Interviewer: The target is the cytoplasmic chaperone TorD from Sphingomonas: MPQPIPSSSHDALRRAVECVGSQAALARLLGIAQPSVWKWLSKGKPLPAEYVLTVEAETGIPKEQLRPDLYRLVTEDPVVIESKGTLR

The starting binder is a nanobody: QVQLVESGGGLVQAGGSLRLSCAASGRTFSIFAVGWFRQAPGKEREFVAVVGIEEGLTDYAHSVKGRFTISRDNAKNTVYLQMNSLKPEDTAVYYCAVDLSDSYTPRFDYWGQGTQVTVSS

Predicted complex (target, then binder):
């Protein structure tokens, strides 16, 4: 099991902050207190899981970058469509 | 097990300055951050500023950025809020609060009693 790379997920959070404009703007987008965003940045933490899909939708930053420990990059899996519609 | 005492509030004319102090005692080694918050009558408490105790990183509410400066004196276990260019809308009770170091999200569980700031026009 690959270990998450803390700096890359933290870098994705920093990019999300830059994308929305400020720590205050991200807090408003998420409906949370501004010190929460400040603390995540100060402790080098990634975005908490409950906000990942919202931030992906609003910024375009992939969930796989925001939380690689929870979402893995999808590699093409030859069995992925093995249900009733399998095509190769 | 942290106690907080605010001081420095008072009445000041618009355009004036005040410096608030937040003196901490007790188990201060566990404090990660000190925040200032304020509450005007009939309004919800709002964030003003925060400083990290070990690294000194700060952030400010948009309404006060450029006018207020949070700073720390770790030797005295005291955090200051320098408030310049005060406006009547800054009138509120100001509270300091501490965030203990181990939480992922800030948990401001310990608060001071508050100090009144009144800015007259």
């Amino acid at each position: 099991m690959p270990q998450p790379i803390p700096s890359s997920s933290h870098d994705a959070l920093r990019r999300a902050v830059e994308c929305v404009g400020s720590q205050a703007a991200l807090a408003r987008l998420l409906g949370i207190a501004q010190p929460s965003v400040w603390k995540w940045l100060s402790k080098g933490k990634p975005l908490p899981a409950e906000y990942v899909l919202t931030v992906e939708a609003e910024t375009g930053i992939p969930k796989e970058q925001l939380r690689p420990d929870l979402y893995r990059l999808v590699t093409e899996d030859p069995v992925v469509i093995e249900s009733k519609g399998t095509l190769r | 097990q942290v106690q907080l005492v605010e001081s420095g509030g008072g009445l000041v004319q618009a355009g004036g300055s005040l410096r608030l102090s937040c003196a901490a005692s007790g188990r201060t080694f566990s404090i990660f951050a000190v925040g200032w918050f304020r509450q005007a009558p009939g309004k919800e408490r709002e964030f003003v500023a925060v400083v990290g105790i070990e690294e000194g990183l700060t952030d400010y509410a948009h309404s006060v950025k450029g006018r207020f400066t949070i700073s720390r004196d770790n030797a005295k276990n005291t955090v200051y809020l320098q408030m310049n260019s005060l406006k009547p809308e800054d009138t509120a009770v100001y509270y300091c609060a501490v965030d203990l170091s181990d939480s992922y999200t800030p948990r401001f569980d310990y608060w001071g009693q508050g100090t009144q700031v009144t800015v007259s026009s």

Where do they meet?

Designer: At a mostly helical site spanning target Gln34 to Lys43, along with Gln23 and the loop residues Lys45, Pro46 and Pro48. All three binder CDR loops contribute, as does the framework. Numbering runs sequentially along each chain, without an antibody scheme. Every structure and binding outcome here is a computed prediction, not a measurement.

Interviewer: Each design makes replacements in the best binder so far, the parent. What do Thr58Leu and Asp59Leu do?

Designer: In CDR2, Thr58 grazes target Trp38, while Asp59 rests against target Gln23 and Trp38 and hydrogen-bonds to Gln34. The pair is predicted to weaken binding greatly, and no reliable pose emerges. Leucine's side chain cannot hydrogen-bond, which may contribute.

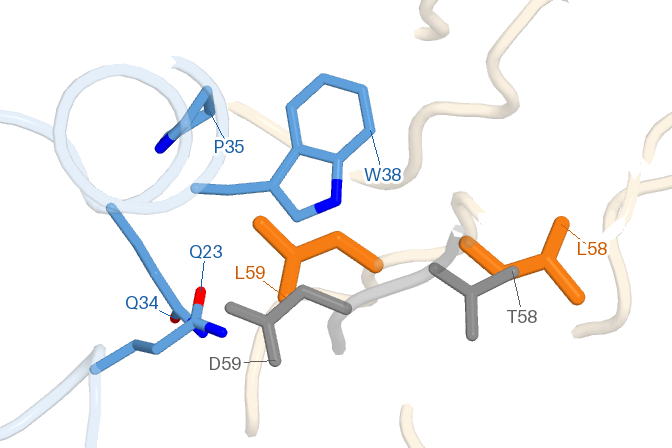
Thr58Leu and Asp59Leu near target Gln23, Gln34, Pro35 and Trp38, with old side chains gray, new ones orange and target residues blue. These views use one predicted model apiece and draw its polar contacts as dashes; some don't hold up in repeat predictions, and the text doesn't count them.

Interviewer: And Asp59Leu with Thr105Met?

Designer: Asp59 has that bond to target Gln34, and Thr105 in CDR3 brushes target Ser36 and Lys39. Predicted affinity falls, with the pose uncertain. Both designs remove the aspartate, suggesting it matters, though neither isolates it.

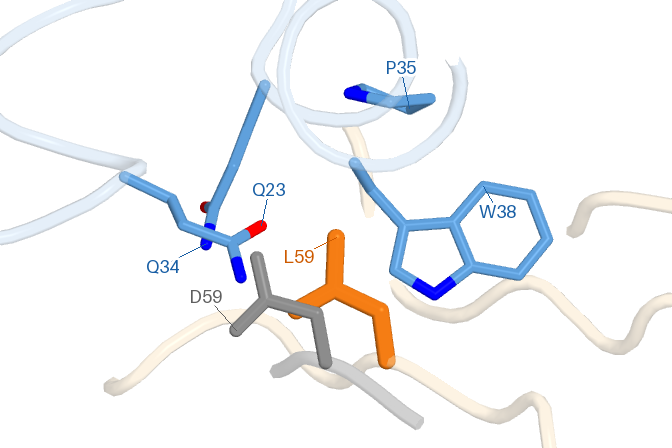
Asp59Leu beside target Gln23, Gln34, Pro35 and Trp38.

Interviewer: What about Asp102Trp?

Designer: Asp102 in CDR3 only just reaches target Lys43. The design underperforms in silico. Trp102 gains a backbone hydrogen bond to that lysine, but binder Phe32 loses contact with target Ser42. The large ring apparently finds no useful packing.

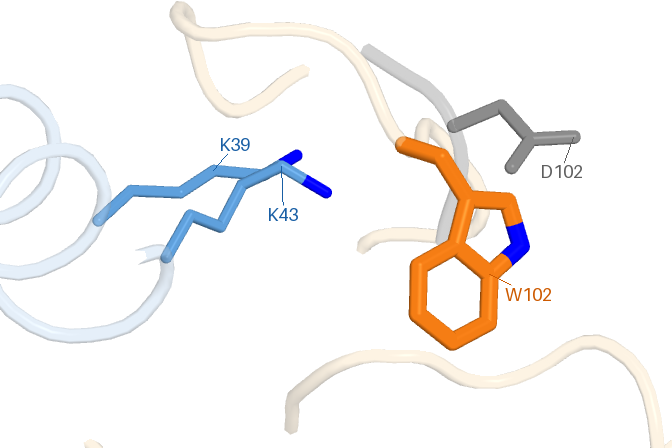
Asp102Trp with target Lys39 and Lys43.

Interviewer: How do Leu57Ile and Pro106Phe fare?

Designer: Leu57 in CDR2 touches target Ser42, and Pro106 in CDR3 nestles against target Pro35, Ser36 and Lys39. Together the replacements are predicted to destabilize the complex severely. There is no dependable pose, but phenylalanine may be too bulky so near the helix.

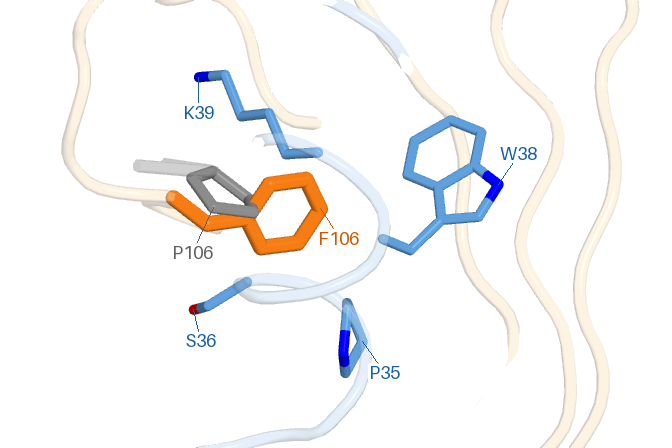
Pro106Phe among target Pro35, Ser36, Trp38 and Lys39.

Interviewer: What does Phe108Val do?

Designer: Phe108 in CDR3 lies against target Pro35. Predicted affinity falls sharply, leaving no clear pose. Aromatic rings stack well on proline, and valine is probably too short to cover it.

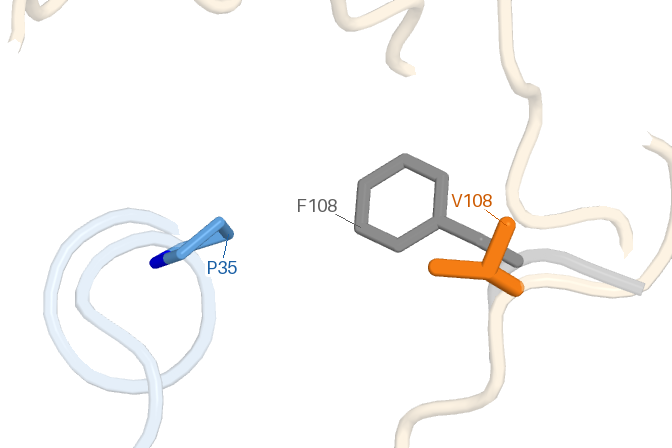
Phe108Val overlaid on the parent's pose beside target Pro35.

Interviewer: And Leu100Met with Tyr104Pro?

Designer: Both are in CDR3. Leu100 has no consistent target contact, whereas Tyr104 fits against target Trp40, Lys45 and Pro48 and hydrogen-bonds to the Pro46 backbone. The design underperforms badly in silico and cannot be placed reliably. Proline offers neither an aromatic ring nor a hydroxyl, and could also distort the loop.

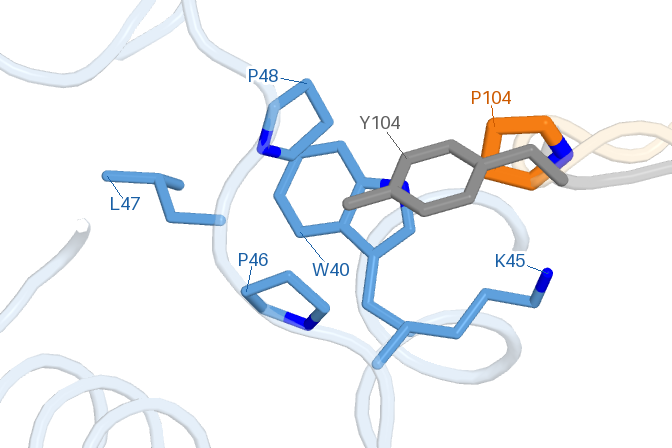
Tyr104Pro with target Trp40, Lys45, Pro46 and Pro48.

Interviewer: What about Leu57Phe?

Designer: Leu57 touches only target Ser42. This replacement is predicted to strengthen binding, and the design becomes the parent. Phe57 keeps that contact and adds packing and a backbone hydrogen bond with target Trp38, although binder Phe32 loses target Ser42. The broader ring probably helps bury the tryptophan.

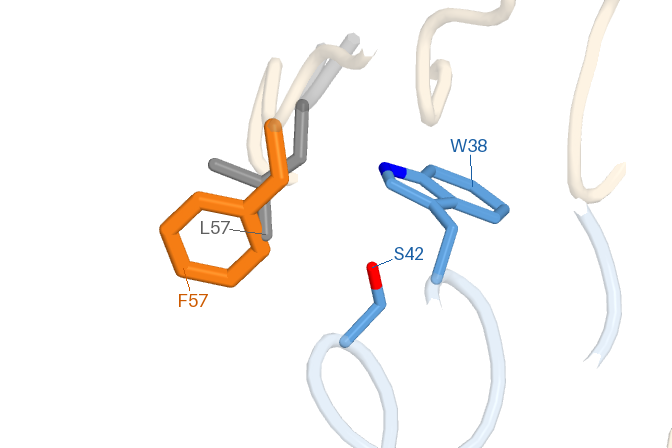
Leu57Phe beside target Trp38 and Ser42.

Interviewer: How do Phe57Arg and Ser103Gly compare with that parent?

Designer: Phe57 covers target Trp38 and Ser42, and Ser103 in CDR3 has a backbone hydrogen bond with target Lys39. Predicted affinity falls steeply, without a trustworthy pose. Arginine may cover the tryptophan poorly, and glycine may loosen the loop.

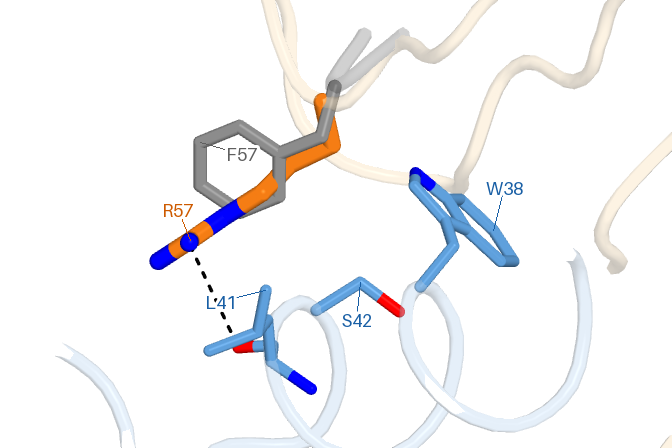
Phe57Arg near target Trp38, Leu41 and Ser42.

Interviewer: And Phe57Arg with Thr105Asp?

Designer: Phe57 sits on target Trp38 and Ser42, while Thr105 skims target Ser36 and Lys39. This pair is predicted to diminish binding greatly, and the pose is unresolved. Losing the ring is a plausible cause, but two new charges arrive together.

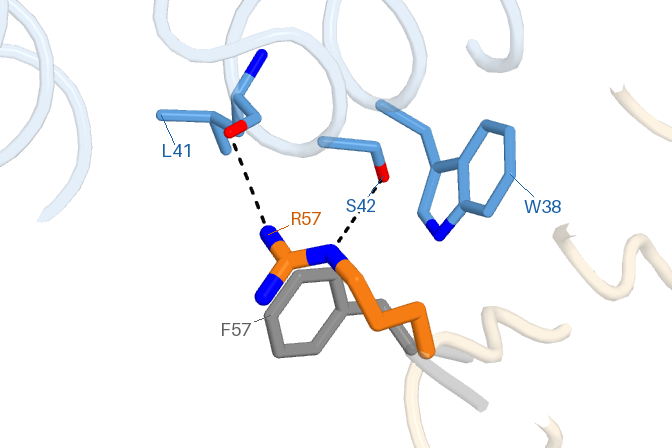
Phe57Arg with target Trp38, Leu41 and Ser42.

Interviewer: What do Phe32Trp and Tyr104Phe do?

Designer: Phe32 in CDR1 contacts target Trp38, Lys39 and Lys43, and Tyr104 lies along the target loop, bonded to Pro46. The design underperforms by a wide margin in silico, with no convincing pose. Both positions stay aromatic, but extra bulk at 32 or the missing hydroxyl at 104 could be responsible.

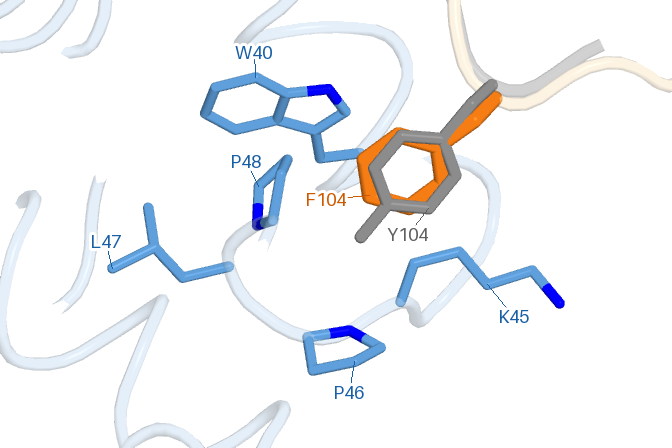
Tyr104Phe beside target Trp40, Lys45, Pro46 and Pro48.

Interviewer: What about Thr105Asp alone?

Designer: Thr105 makes only glancing contact with target Ser36 and Lys39. The replacement is predicted to destabilize the complex markedly, and no firm pose results. The contacts don't explain this, since a nearby lysine might seem welcoming. Perhaps the loop positions aspartate poorly.

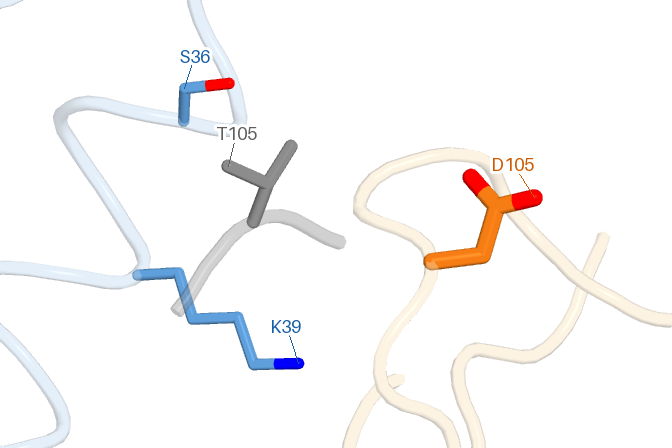
Thr105Asp overlaid on the parent's pose near target Ser36 and Lys39.

Interviewer: And Glu55Lys with Thr105Asp?

Designer: Glu55 in CDR2 grazes target Ser42, as Thr105 does target Ser36 and Lys39. Predicted affinity falls far below the parent's, with the pose in doubt. Thr105Asp does that by itself, so this says little about Glu55Lys.

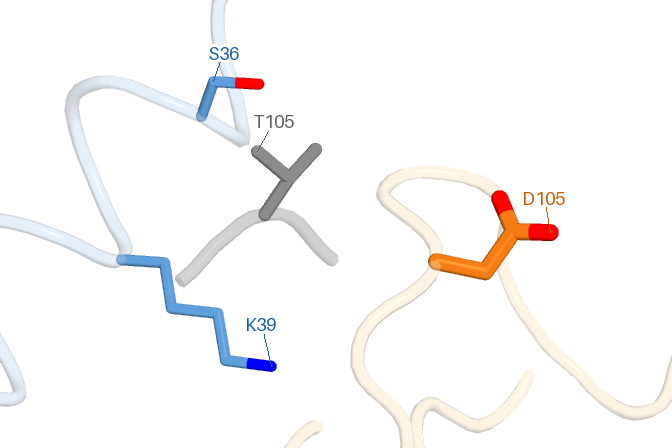
Thr105Asp superimposed on the parent's pose with target Ser36 and Lys39.

Interviewer: How does Asp99Ser fare?

Designer: Asp99 in CDR3 forms a salt bridge with target Lys39. Serine is predicted to weaken binding drastically. No reliable pose is available, but a shorter, neutral side chain would presumably leave the lysine without its charge partner.

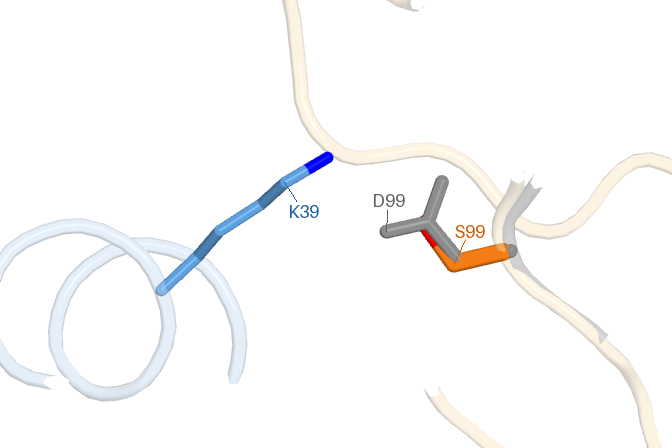
Asp99Ser overlaid on the parent's pose beside target Lys39.

Interviewer: What about Gly52Val and Phe57Tyr?

Designer: Gly52 in CDR2 lightly touches target Trp38, which Phe57 also contacts. The design underperforms heavily in silico and has no settled pose. Valine might crowd the tryptophan where glycine leaves room, or tyrosine's hydroxyl might lack a partner.

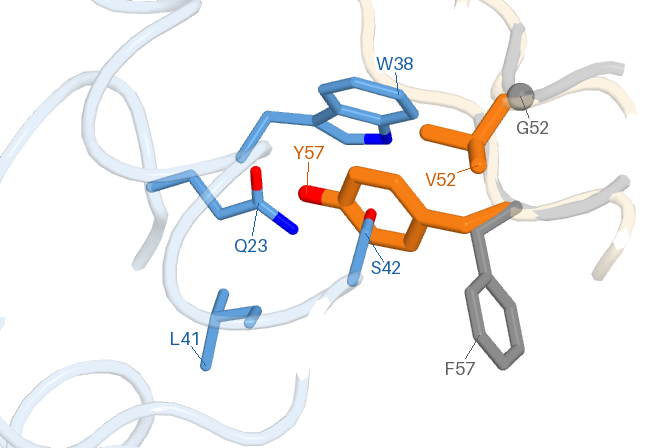
Gly52Val and Phe57Tyr on the parent's pose, with target Gln23, Trp38, Leu41 and Ser42.

Interviewer: How do Phe32Thr and Tyr104Leu fare?

Designer: Phe32 leans on target Trp38, Lys39 and Lys43, while Tyr104 spans target Trp40, Lys45 and Pro48 and bonds to Pro46. Predicted affinity falls a long way, and the pose is unclear. Two aromatic rings give way to smaller side chains, which probably cover less surface, though their shares of the loss cannot be separated.

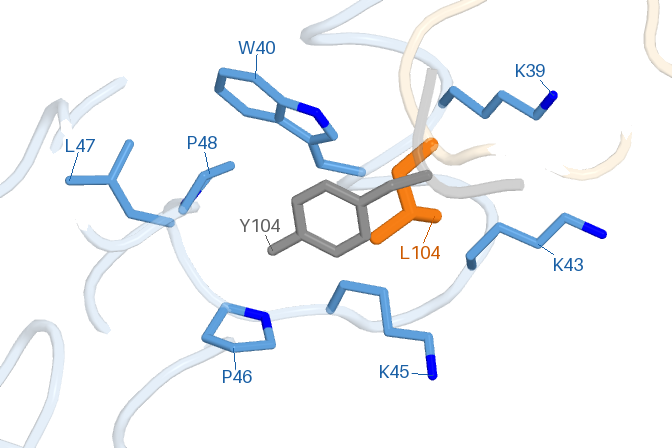
Tyr104Leu near target Trp40, Lys45, Pro46 and Pro48.

Interviewer: And Phe57Thr with Pro106Asn?

Designer: Phe57 meets target Trp38 and Ser42, and Pro106 meets target Pro35, Ser36 and Lys39. The pair is predicted to diminish binding substantially. Thr57 hydrogen-bonds to target Ser42 but leaves Trp38. Asn106 packs against target Pro35 and Ser36, with a backbone hydrogen bond to the serine. Binder Tyr104 and Thr105 also gain backbone bonds to target Trp40 and Lys39, respectively. The added hydrogen bonds apparently cannot repay the lost packing.

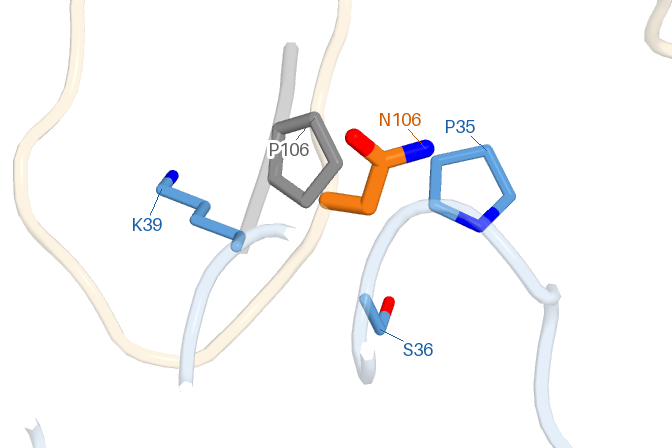
Pro106Asn beside target Pro35, Ser36 and Lys39.

Interviewer: What do Thr105Asp and Pro106Ala do?

Designer: Thr105 brushes target Ser36 and Lys39, and its neighbor Pro106 rests against both of them and target Pro35. Together the replacements are predicted to boost binding, so this design becomes the parent. Asp105 lies against target Ser36, hydrogen-bonds to Trp40 and makes a backbone hydrogen bond with Lys39. Ala106 keeps contact with target Pro35 and gains a backbone bond to Ser36. Binder Phe57 loses its backbone bond to target Trp38 but retains its packing.

Thr105Asp underperforms badly alone, so context matters. Alanine has the backbone NH that proline lacks, and more freedom to bend, which may let the loop settle where aspartate finds partners. No design isolates Pro106Ala, so the gain belongs to the pair.

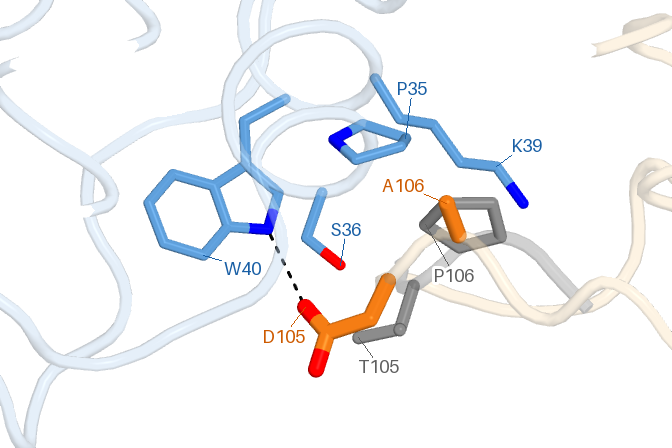
Thr105Asp and Pro106Ala with target Pro35, Ser36, Lys39 and Trp40.

Interviewer: How do Val50Ala and Asp99Asn compare with that parent?

Designer: Val50 in CDR2 supports target Trp38, and Asp99 both lies against target Lys39 and forms the salt bridge with it. The pair is predicted to destabilize the complex severely, with no dependable pose. Asparagine keeps roughly the shape of aspartate but not its charge, so the result agrees with Asp99Ser. Alanine may also leave a gap beside the tryptophan.

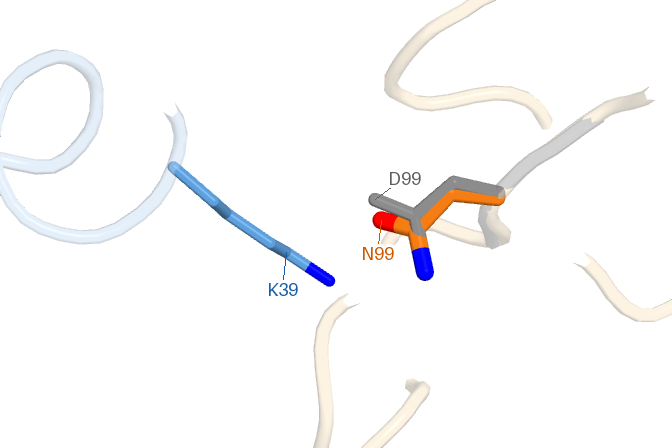
Asp99Asn overlaid on the parent's pose beside target Lys39.

Interviewer: What about Phe57Leu and Tyr104Glu?

Designer: Phe57 covers target Trp38 and Ser42, while Tyr104 still fits against target Trp40, Lys45 and Pro48 and bonds to the Pro46 backbone. The design underperforms in silico. Leu57 reaches only target Ser42, and Glu104 merely grazes target Lys39, Trp40 and Lys45. A negative charge near two lysines apparently does not make up for losing both rings and the hydrogen bond.

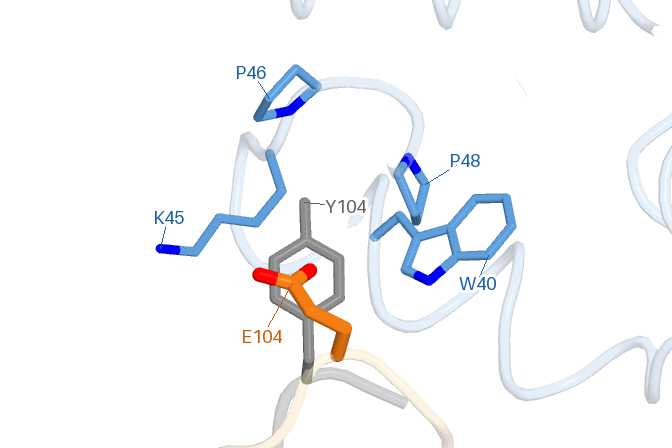
Tyr104Glu with target Trp40, Lys45, Pro46 and Pro48.

Interviewer: Which design is best overall?

Designer: The one carrying Leu57Phe, Thr105Asp and Pro106Ala. It far outperforms the starting nanobody in silico, though confidence in its predicted interface is only moderate. Its sequence is: QVQLVESGGGLVQAGGSLRLSCAASGRTFSIFAVGWFRQAPGKEREFVAVVGIEEGFTDYAHSVKGRFTISRDNAKNTVYLQMNSLKPEDTAVYYCAVDLSDSYDARFDYWGQGTQVTVSS

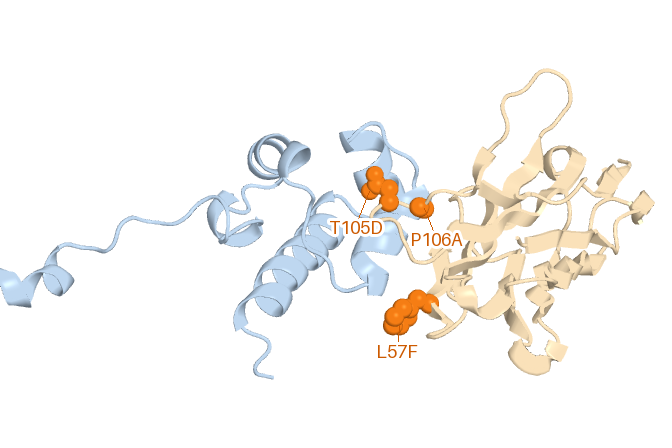
The whole final complex, with the target pale blue, the binder pale orange and the side chains from Leu57Phe, Thr105Asp and Pro106Ala as orange spheres.

Interviewer: So what does this target want from a binder?

Designer: The predictions favor a nonpolar surround for target Trp38, made by binder Phe32, Ala33, Val50 and Phe57, with phenylalanine preferred over leucine at 57. They favor an aromatic ring at binder position 108 over target Pro35, and a negative charge at 99 facing target Lys39. Single replacements support the choices at 57, 99 and 108.

Paired replacements suggest keeping binder Asp59 for its hydrogen bond to target Gln34, and binder Tyr104, whose ring covers target Trp40 and the adjoining loop while its hydroxyl reaches the Pro46 backbone. At binder positions 105 and 106, the predictions favor aspartate and alanine together, hydrogen-bonded along the helix.

They argue against aspartate at 105 while proline remains at 106, tryptophan at 102, a neutral residue at 99, and trading the interface's aromatic rings for smaller or charged side chains. Extra hydrogen bonds are no guarantee of better predicted binding when they come at the expense of that packing.